Student: The target is an OmpA-like domain-containing protein from Alphaproteobacteria: MPLAGCAGLGLTDGQAPATPAEAAGFQPGSEEEFMLNAGRRIHFAEGSAAIDPEAEAILIRQAAWLNIYPQWLAKVQGHADDPGGEAANKRLSEQRAKAVFDKLVALGVDPQRLWFKGYGIERPETDCDPQDCARLSRQVTVNLRNEFDDSAPQFKRFGR

The starting design is a 63-residue minibinder: NYRSKSELKRMLKRIMRAIKELAKAIAELEASGGDPKEIRKNKAILERLIEVYLEVKRAYKNN

Backbone model:
Amino acid sequence: MPLAGCAGLGLTDGQAPATPAEAAGFQPGSEEEFMLNAGRRIHFAEGSAAIDPEAEAILIRQAAWLNIYPQWLAKVQGHADDPGGEAANKRLSEQRAKAVFDKLVALGVDPQRLWFKGYGIERPETDCDPQDCARLSRQVTVNLRNEFDDSAPQFKRFGR
Amino acid sequence: NYRSKSELKRMLKRIMRAIKELAKAIAELEASGGDPKEIRKNKAILERLIEVYLEVKRAYKNN
């Protein structure tokens, strides 16, 4: 019986404890491992950019993971589906993204590896009941990247 | 860009394989009278795998 198939989450004993990704056979440092061991999404209450205890637990795991695998950059993308119209949602999505960005930095991630952007209502969740989609759209996604895109302040144009 | 549609499809295949293998391992532990604590841990991991699968599937559909 393979030892990997019997390993559990988060315990240490005479065998190295299996994380969920180790039990699933994902490579260390892969995006699948990030999604499984840390989580990619941070959810928010309606009208709020506050980081609650569940969100904080995810961010702690994300920050630790990012420091173990320093090759990754991350784009912090904010979203909203909240009362107040498009302009208010754009501001709220930016506030959510900034709150997550600031928390990751406070948890020890080099700010030069991160950037953030709010998308307002532009990228809603789909394939769900409407009330569920709205709730799920009140989120920040932390998206692993190999390079900066043109929304990043670190982005460098060719030449100079 | 999060990931290309082909990258997402490859991720879905890897995650589904992991789901199937873990579900089989859980069934074997239950049939052999395995440690209930280990069975609970593996079921929790399976639930997380399914959540990750659905997240990637939504990204694939939206790509």
């Amino acid at each position: 019986m393979p030892l990997a198939g019997c390993a559990g989450l988060g315990l240490t004993d005479g065998q190295a404890p299996a994380t969920p990704a180790e039990a699933a056979g994902f490579q260390p440092g892969s995006e699948e491992e990030f999604m499984l061991n840390a989580g990619r999404r941070i959810h928010f209450a309606e009208g709020s950019a506050a980081i609650d205890p569940e969100a904080e637990a995810i961010l702690i795991r994300q920050a630790a993971w990012l420091n173990i695998y320093p090759q990754w950059l991350a784009k912090v993308q904010g979203h909203a589906d909240d009362p107040g119209g498009e302009a208010a949602n754009k501001r709220l999505s930016e506030q959510r993204a900034k709150a997550v960005f600031d928390k990751l930095v406070a948890l020890g991630v080099d700010p030069q590896r991160l950037w953030f952007k709010g998308y307002g209502i532009e990228r809603p969740e789909t394939d769900c009941d409407p009330q569920d989609c709205a709730r799920l759209s009140r989120q920040v996604t932390v998206n692993l990247r190999n390079e900066f895109d043109d929304s990043a302040p670190q982005f460098k144009r060719f030449g100079r | 860009n999060y990931r290309s549609k082909s990258e997402l499809k490859r991720m879905l295949k890897r995650i589904m394989r992991a789901i199937k293998e873990l579900a089989k391992a859980i069934a074997e532990l239950e049939a052999s009278g395995g440690d209930p604590k280990e069975i609970r841990k593996n079921k929790a991991i399976l639930e997380r795998l399914i959540e990750v699968y659905l997240e990637v599937k939504r990204a694939y559909k939206n790509n």

How does it sit?

Tutor: Every structure and binding effect here is computed, not measured. The binder's two helices lie against target P20, A24, F26, E32, M35 and L36. Its opening loop meets target E31, R40, N143 and L144, while the end of helix 2 reaches target R41 and E125 to D127.

Student: Rate L49F: helps, hurts, or neutral?

Tutor: Hurts, by prediction. In helix 2, L49 rests against target A24, F26 and L36. With phenylalanine the binder cannot be placed reliably, perhaps because the ring is too bulky.

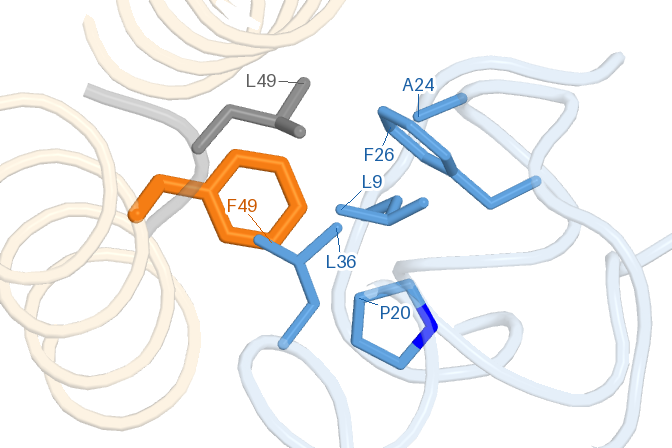
L49F beside target P20, A24, F26 and L36, with the old side chain gray, the new one orange and target residues blue. Here and below, any dashes link polar atoms that lie close in one sampled model; the text counts only contacts that most of the models share.

Student: Is R14K an upgrade?

Tutor: Yes, a large predicted upgrade, and it becomes the working design. In helix 1, R14 forms a salt bridge with target E32; lysine instead lies against target F26 and hydrogen-bonds to the backbone of target G25. The pose shifts, bringing binder I45 onto target T19 and binder L49 onto target P20, while some contacts go, including binder I15's with target E32. The slimmer side chain may allow a better overall seating.

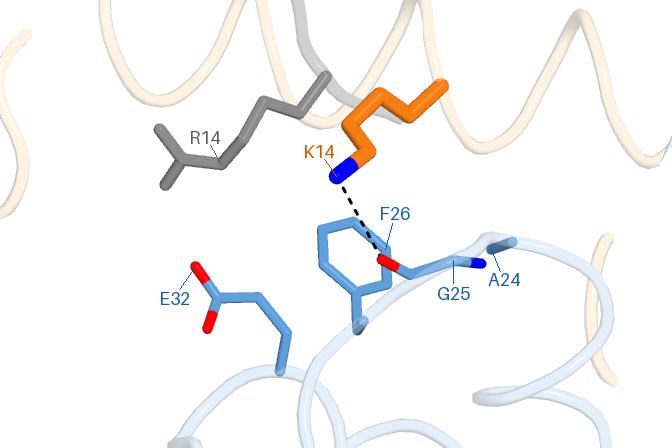
R14K with target G25, F26 and E32.

Student: What's N1W likely to do to binding?

Tutor: Likely nothing, as modelled, so it is left out. N1, in the opening loop, has no stable partner. Tryptophan reaches target M35 and R40, but contacts from a presumably mobile chain end may be worth little.

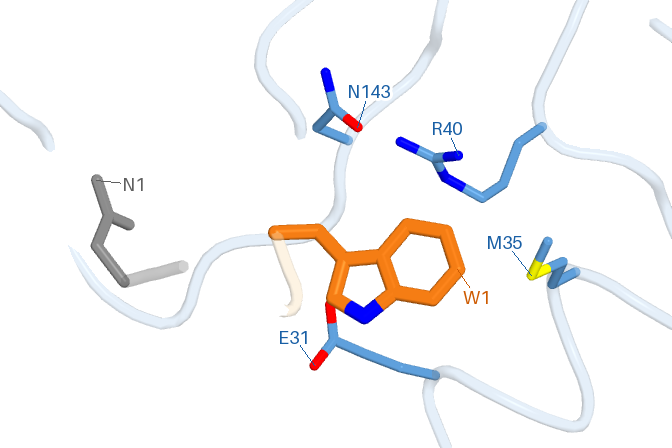
N1W near target M35 and R40, with the old binder overlaid on the new pose.

Student: Is the A18G variant a weaker or stronger partner for the target?

Tutor: Weaker, the prediction suggests. The binder's A18, in helix 1, sits against target A24, whereas glycine only grazes target A23. Losing the methyl group probably costs both packing and helix stability.

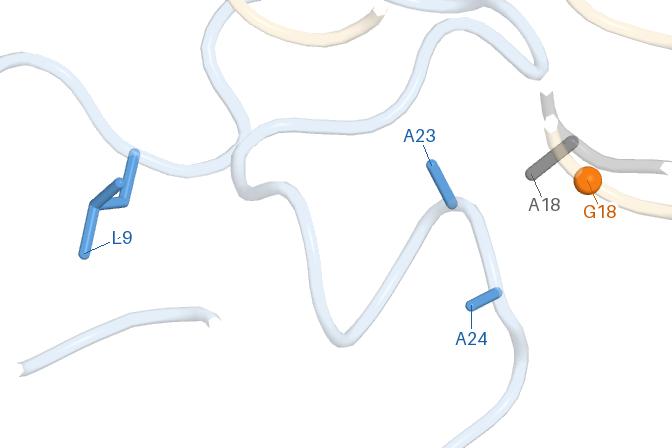
Binder A18G with target A23 and A24.

Student: Characterise the effect of K41R on binding.

Tutor: Neutral: predicted binding is about the same, and lysine stays. This helix 2 position trades packing against the target's A18 for a hydrogen bond to the backbone of target P17, apparently an even exchange.

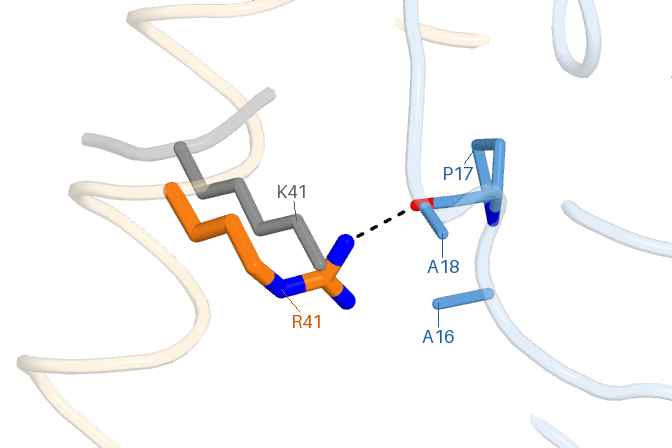
K41R with target A16, P17 and A18.

Student: Does E28L help, hurt, or do neither?

Tutor: It hurts predicted binding. E28, in helix 1, has no lasting target contact, and leucine merely brushes target G5. The contacts don't explain the loss.

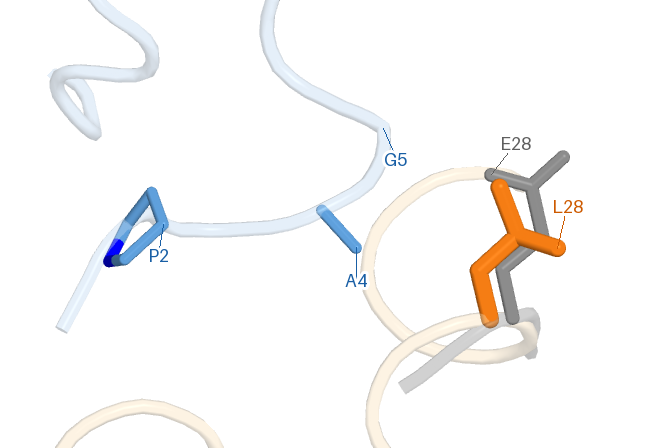
E28L with target P2, A4 and G5.

Student: Is L49K an upgrade?

Tutor: No, a large predicted downgrade. L49 now leans on target P20, and with lysine no dependable pose emerges. A charge is probably costly against that nonpolar ring.

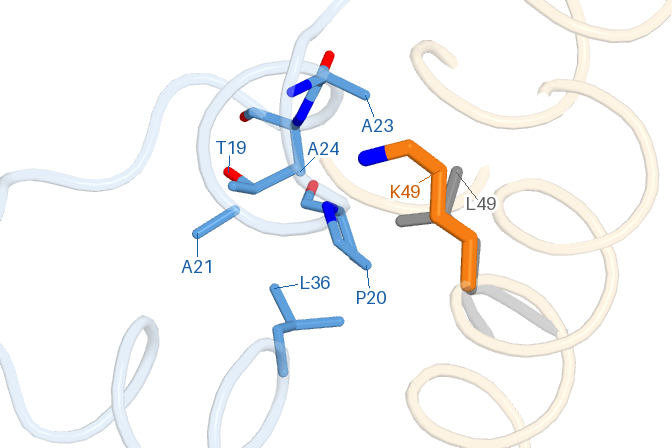
L49K near target P20, A24 and L36, with the variant overlaid on the earlier pose.

Student: What's R17K+E28R likely to do?

Tutor: Likely diminish binding, by prediction. Neither helix 1 position holds the target steadily before or after, so the contacts offer no reason, and neither edit can be blamed alone.

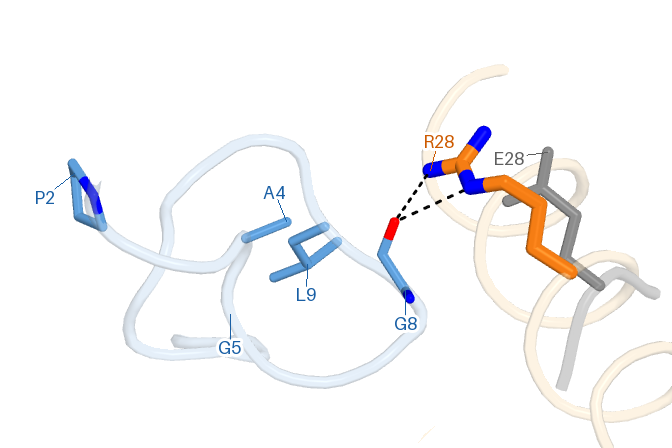
E28R with target G5, G8 and L9.

Student: Does R17E make a weaker or stronger partner?

Tutor: Weaker, as modelled. The edit reverses a charge on helix 1, but neither side chain has a consistent target partner, so the cause is unclear.

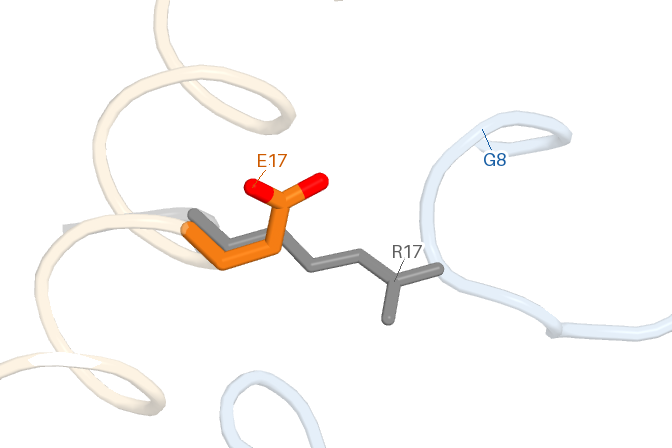
R17E with target G8.

Student: Characterise the effect of K14F.

Tutor: Strongly unfavourable: predicted binding suffers greatly. K14 engages target F26 and the backbone of target G25, while phenylalanine leaves the binder's placement uncertain. Its ring cannot donate a hydrogen bond. Since arginine can, yet also trails lysine, shape probably matters too.

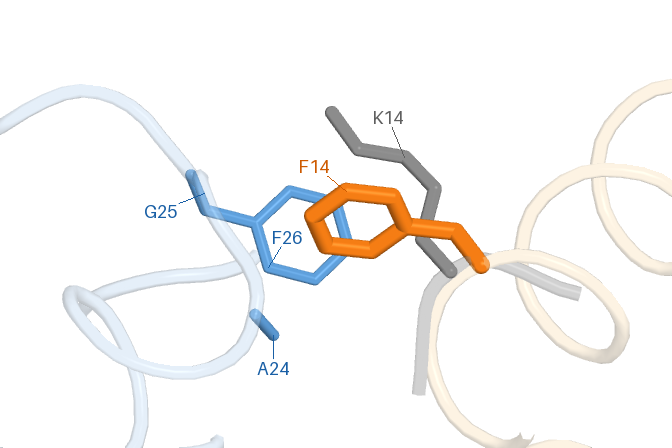
K14F near target A24, G25 and F26, with the variant overlaid on the earlier pose.

Student: Rate R3F: helps, hurts, or neutral?

Tutor: Helps, by prediction, and it joins the working design. The opening loop gives up a salt bridge to target E31, and the ring lies against target E31 and E32, presumably along their nonpolar stems. Binder Y2 also gains packing with target N143 and L144 and a hydrogen bond to the latter's backbone, so part of the benefit may come through this neighbour.

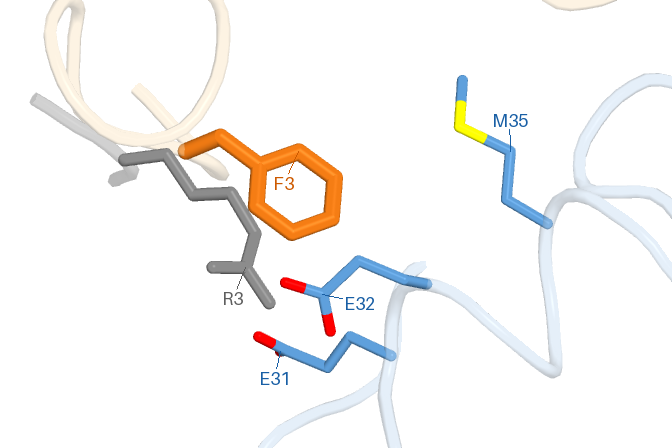
R3F with target E31, E32 and M35.

Student: Is E7R+A25R an upgrade?

Tutor: Yes, a predicted upgrade, and both edits enter the working design. Neither original helix 1 residue has a steady target contact. R7 now forms salt bridges with target E31 and E32, while R25 just skims target A16. Replacing a negative charge with a positive one beside two glutamates makes chemical sense, but the gain belongs to the pair, since neither edit appears alone.

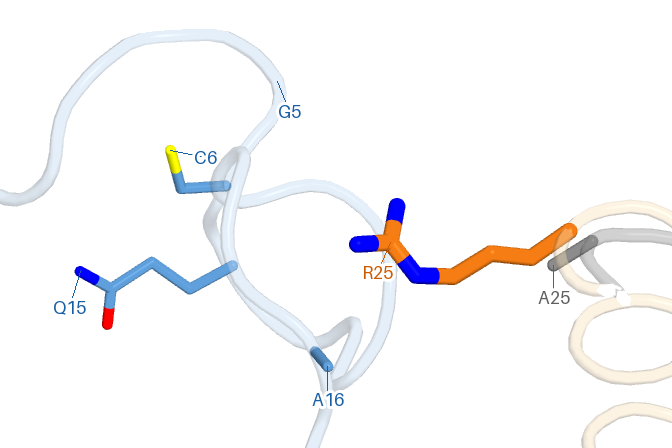
A25R with target Q15 and A16.

Student: What's L49Y likely to do to binding?

Tutor: Likely diminish it sharply, as computed. Leucine's contact with target P20 gives way to a complex with no trustworthy pose. With two aromatics and a lysine all behind leucine, the site seems to need a moderately sized aliphatic group.

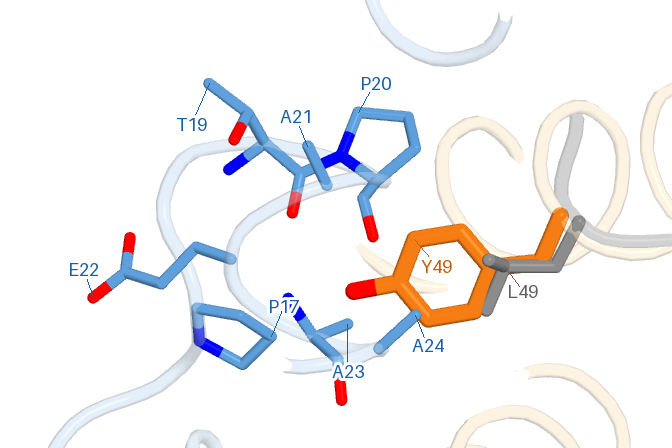
L49Y near target T19, P20 and A24, with the variant overlaid on the earlier pose.

Student: Is F3R+M11Y a weaker or stronger partner?

Tutor: Much weaker, the prediction suggests. Binder position 3 loses its hold on target E31. In helix 1, tyrosine keeps methionine's packing against target F26 and E32 and adds a hydrogen bond to the latter. Yet binder R7 loses both salt bridges, and binder Y2 leaves target N143. Those losses may outweigh the new bond, though each edit's share is unknown.

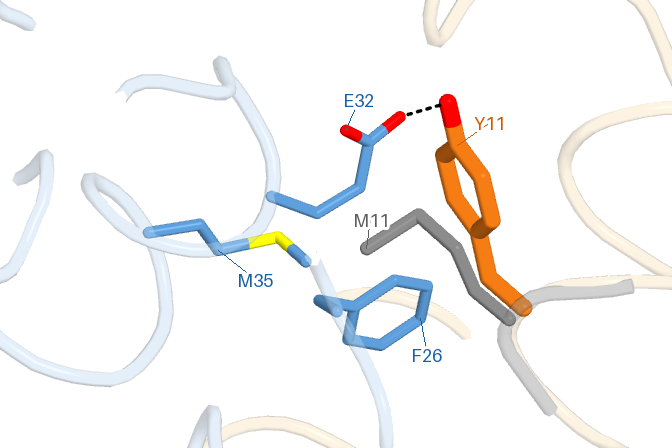
M11Y with target F26, E32 and M35.

Student: Characterise the effect of R25L.

Tutor: Neutral: modelled binding hardly changes, so arginine stays. A glancing contact with target A16 becomes one with target C6. Binder E21 picks up target G8 and L9 while binder L22 leaves target P17, changes that may cancel.

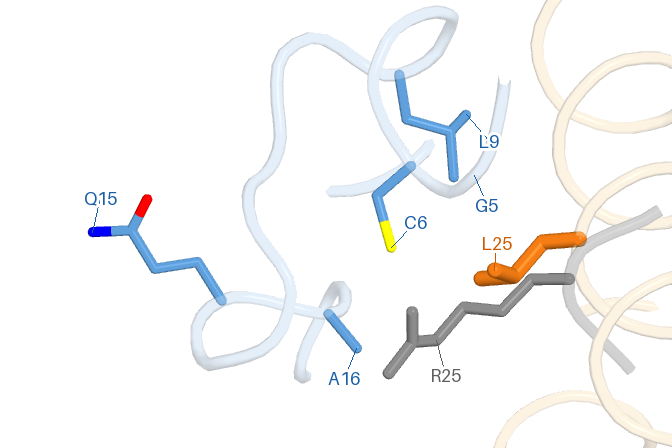
R25L with target C6, L9 and A16.

Student: Rate R17K+A18G: helps, hurts, or neutral?

Tutor: Neutral, by prediction, and neither is kept. Binder position 17 still has no steady partner, and position 18 goes from resting on target A23 and A24 to scarcely reaching A23. A18G alone hurts in an earlier design; the contacts don't reveal whether R17K or the intervening edits make the difference.

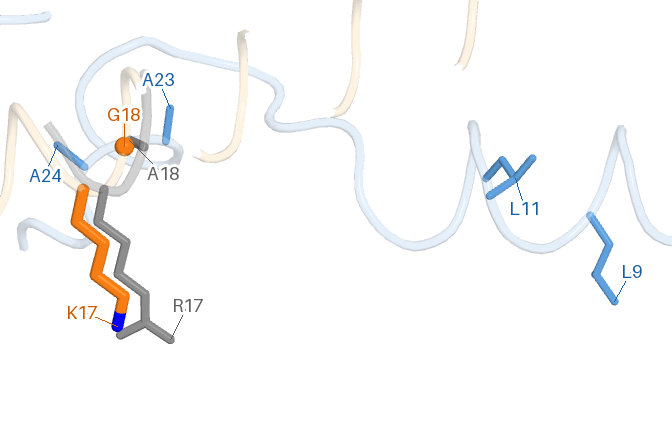
Binder R17K+A18G with target L9, L11, A23 and A24.

Student: Is I15W+E55Q an upgrade?

Tutor: No, a steep predicted downgrade. In helix 1, I15 lightly touches target A24, F26 and L36, whereas tryptophan presses against target F26, E32, M35 and L36. In helix 2, glutamine still meets target R41 but loses glutamate's salt bridge to it and its packing with target M35. The binder shifts and gains some contacts, but its Y2 leaves target R40 and N143, and its R7 loses the bridge to target E32. Added bulk, lost charge or both could be responsible.

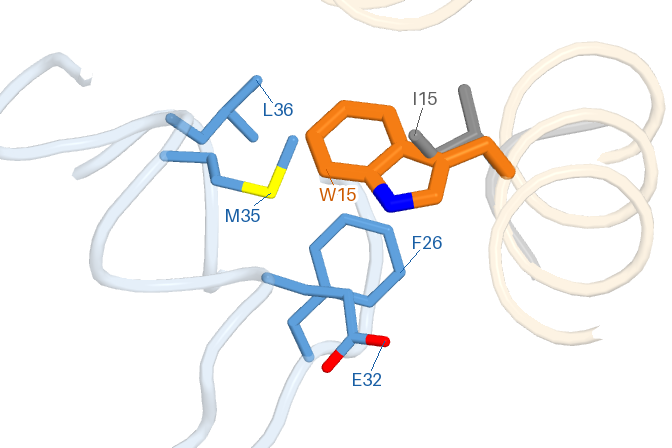
I15W near target F26, E32, M35 and L36, with the old binder overlaid on the new pose.

Student: What's R25K likely to do to binding?

Tutor: Likely nothing, as computed, so it is not adopted. Lysine swaps arginine's faint touch on target A16 for a hydrogen bond to the backbone of target Q15. Arginine, leucine and lysine fare alike, suggesting a tolerant position.

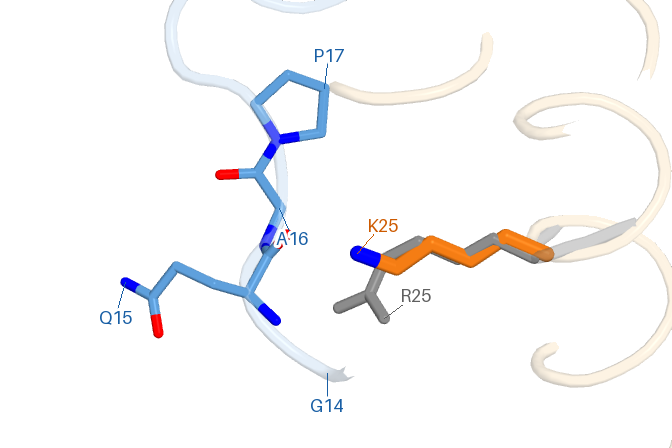
R25K with target Q15 and A16.

Student: Is the N62Q variant a weaker or stronger partner?

Tutor: Apparently neither, by prediction, and asparagine stays. At the end of helix 2, N62 hydrogen-bonds to target T126. The longer glutamine bonds to that residue's backbone and to target E125. Extra hydrogen bonds may add little where water competes for them.

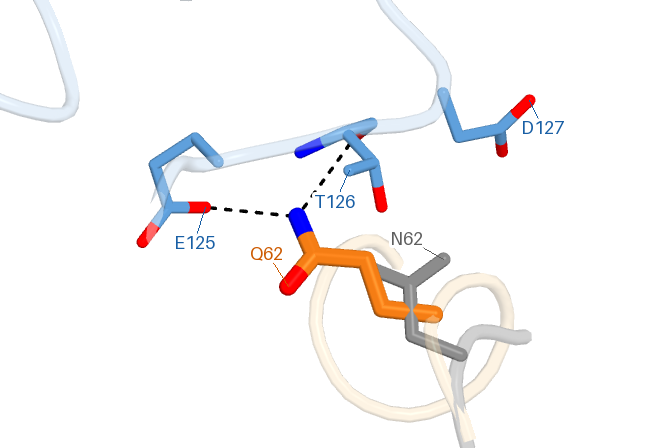
N62Q with target E125, T126 and D127.

Student: Which design ranks best overall?

Tutor: The one carrying R3F+E7R+R14K+A25R, predicted to bind far better than the start, with a confidently modelled interface: NYFSKSRLKRMLKKIMRAIKELAKRIAELEASGGDPKEIRKNKAILERLIEVYLEVKRAYKNN

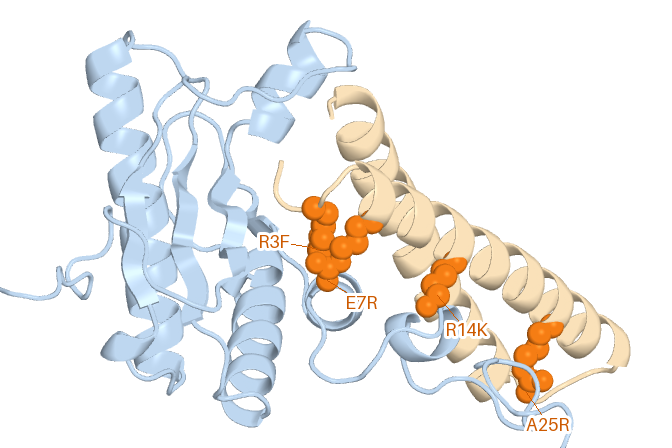
The final complex, with the target pale blue, the binder pale orange and side chains that differ from the start as orange spheres.

Student: What does this target want from a binder?

Tutor: The predictions favour a nonpolar centre of modest side chains: binder I45 and L49 on target P20, binder V52 and V56 on target M35, binder M11 on target F26, and binder A18 on target A23 and A24. Beside it, they strongly prefer lysine at binder position 14, reaching target F26 and the backbone of target G25.

Around target E31 and E32, they favour the binder's aromatic Y2 and F3, along with its positive R7, introduced together with R25. At the other end, the best design matches charges: binder E55, R58 and K61 face target R41, E125 and D127 respectively. Binder positions 1, 25, 41 and 62 accept the alternatives described as neutral, so a new contact need not mean a gain.

The predictions argue against aromatics or lysine at binder position 49, phenylalanine at 14, and the pairs F3R+M11Y and I15W+E55Q. They also disfavour R17E and E28L, so even positions without a steady target contact call for care.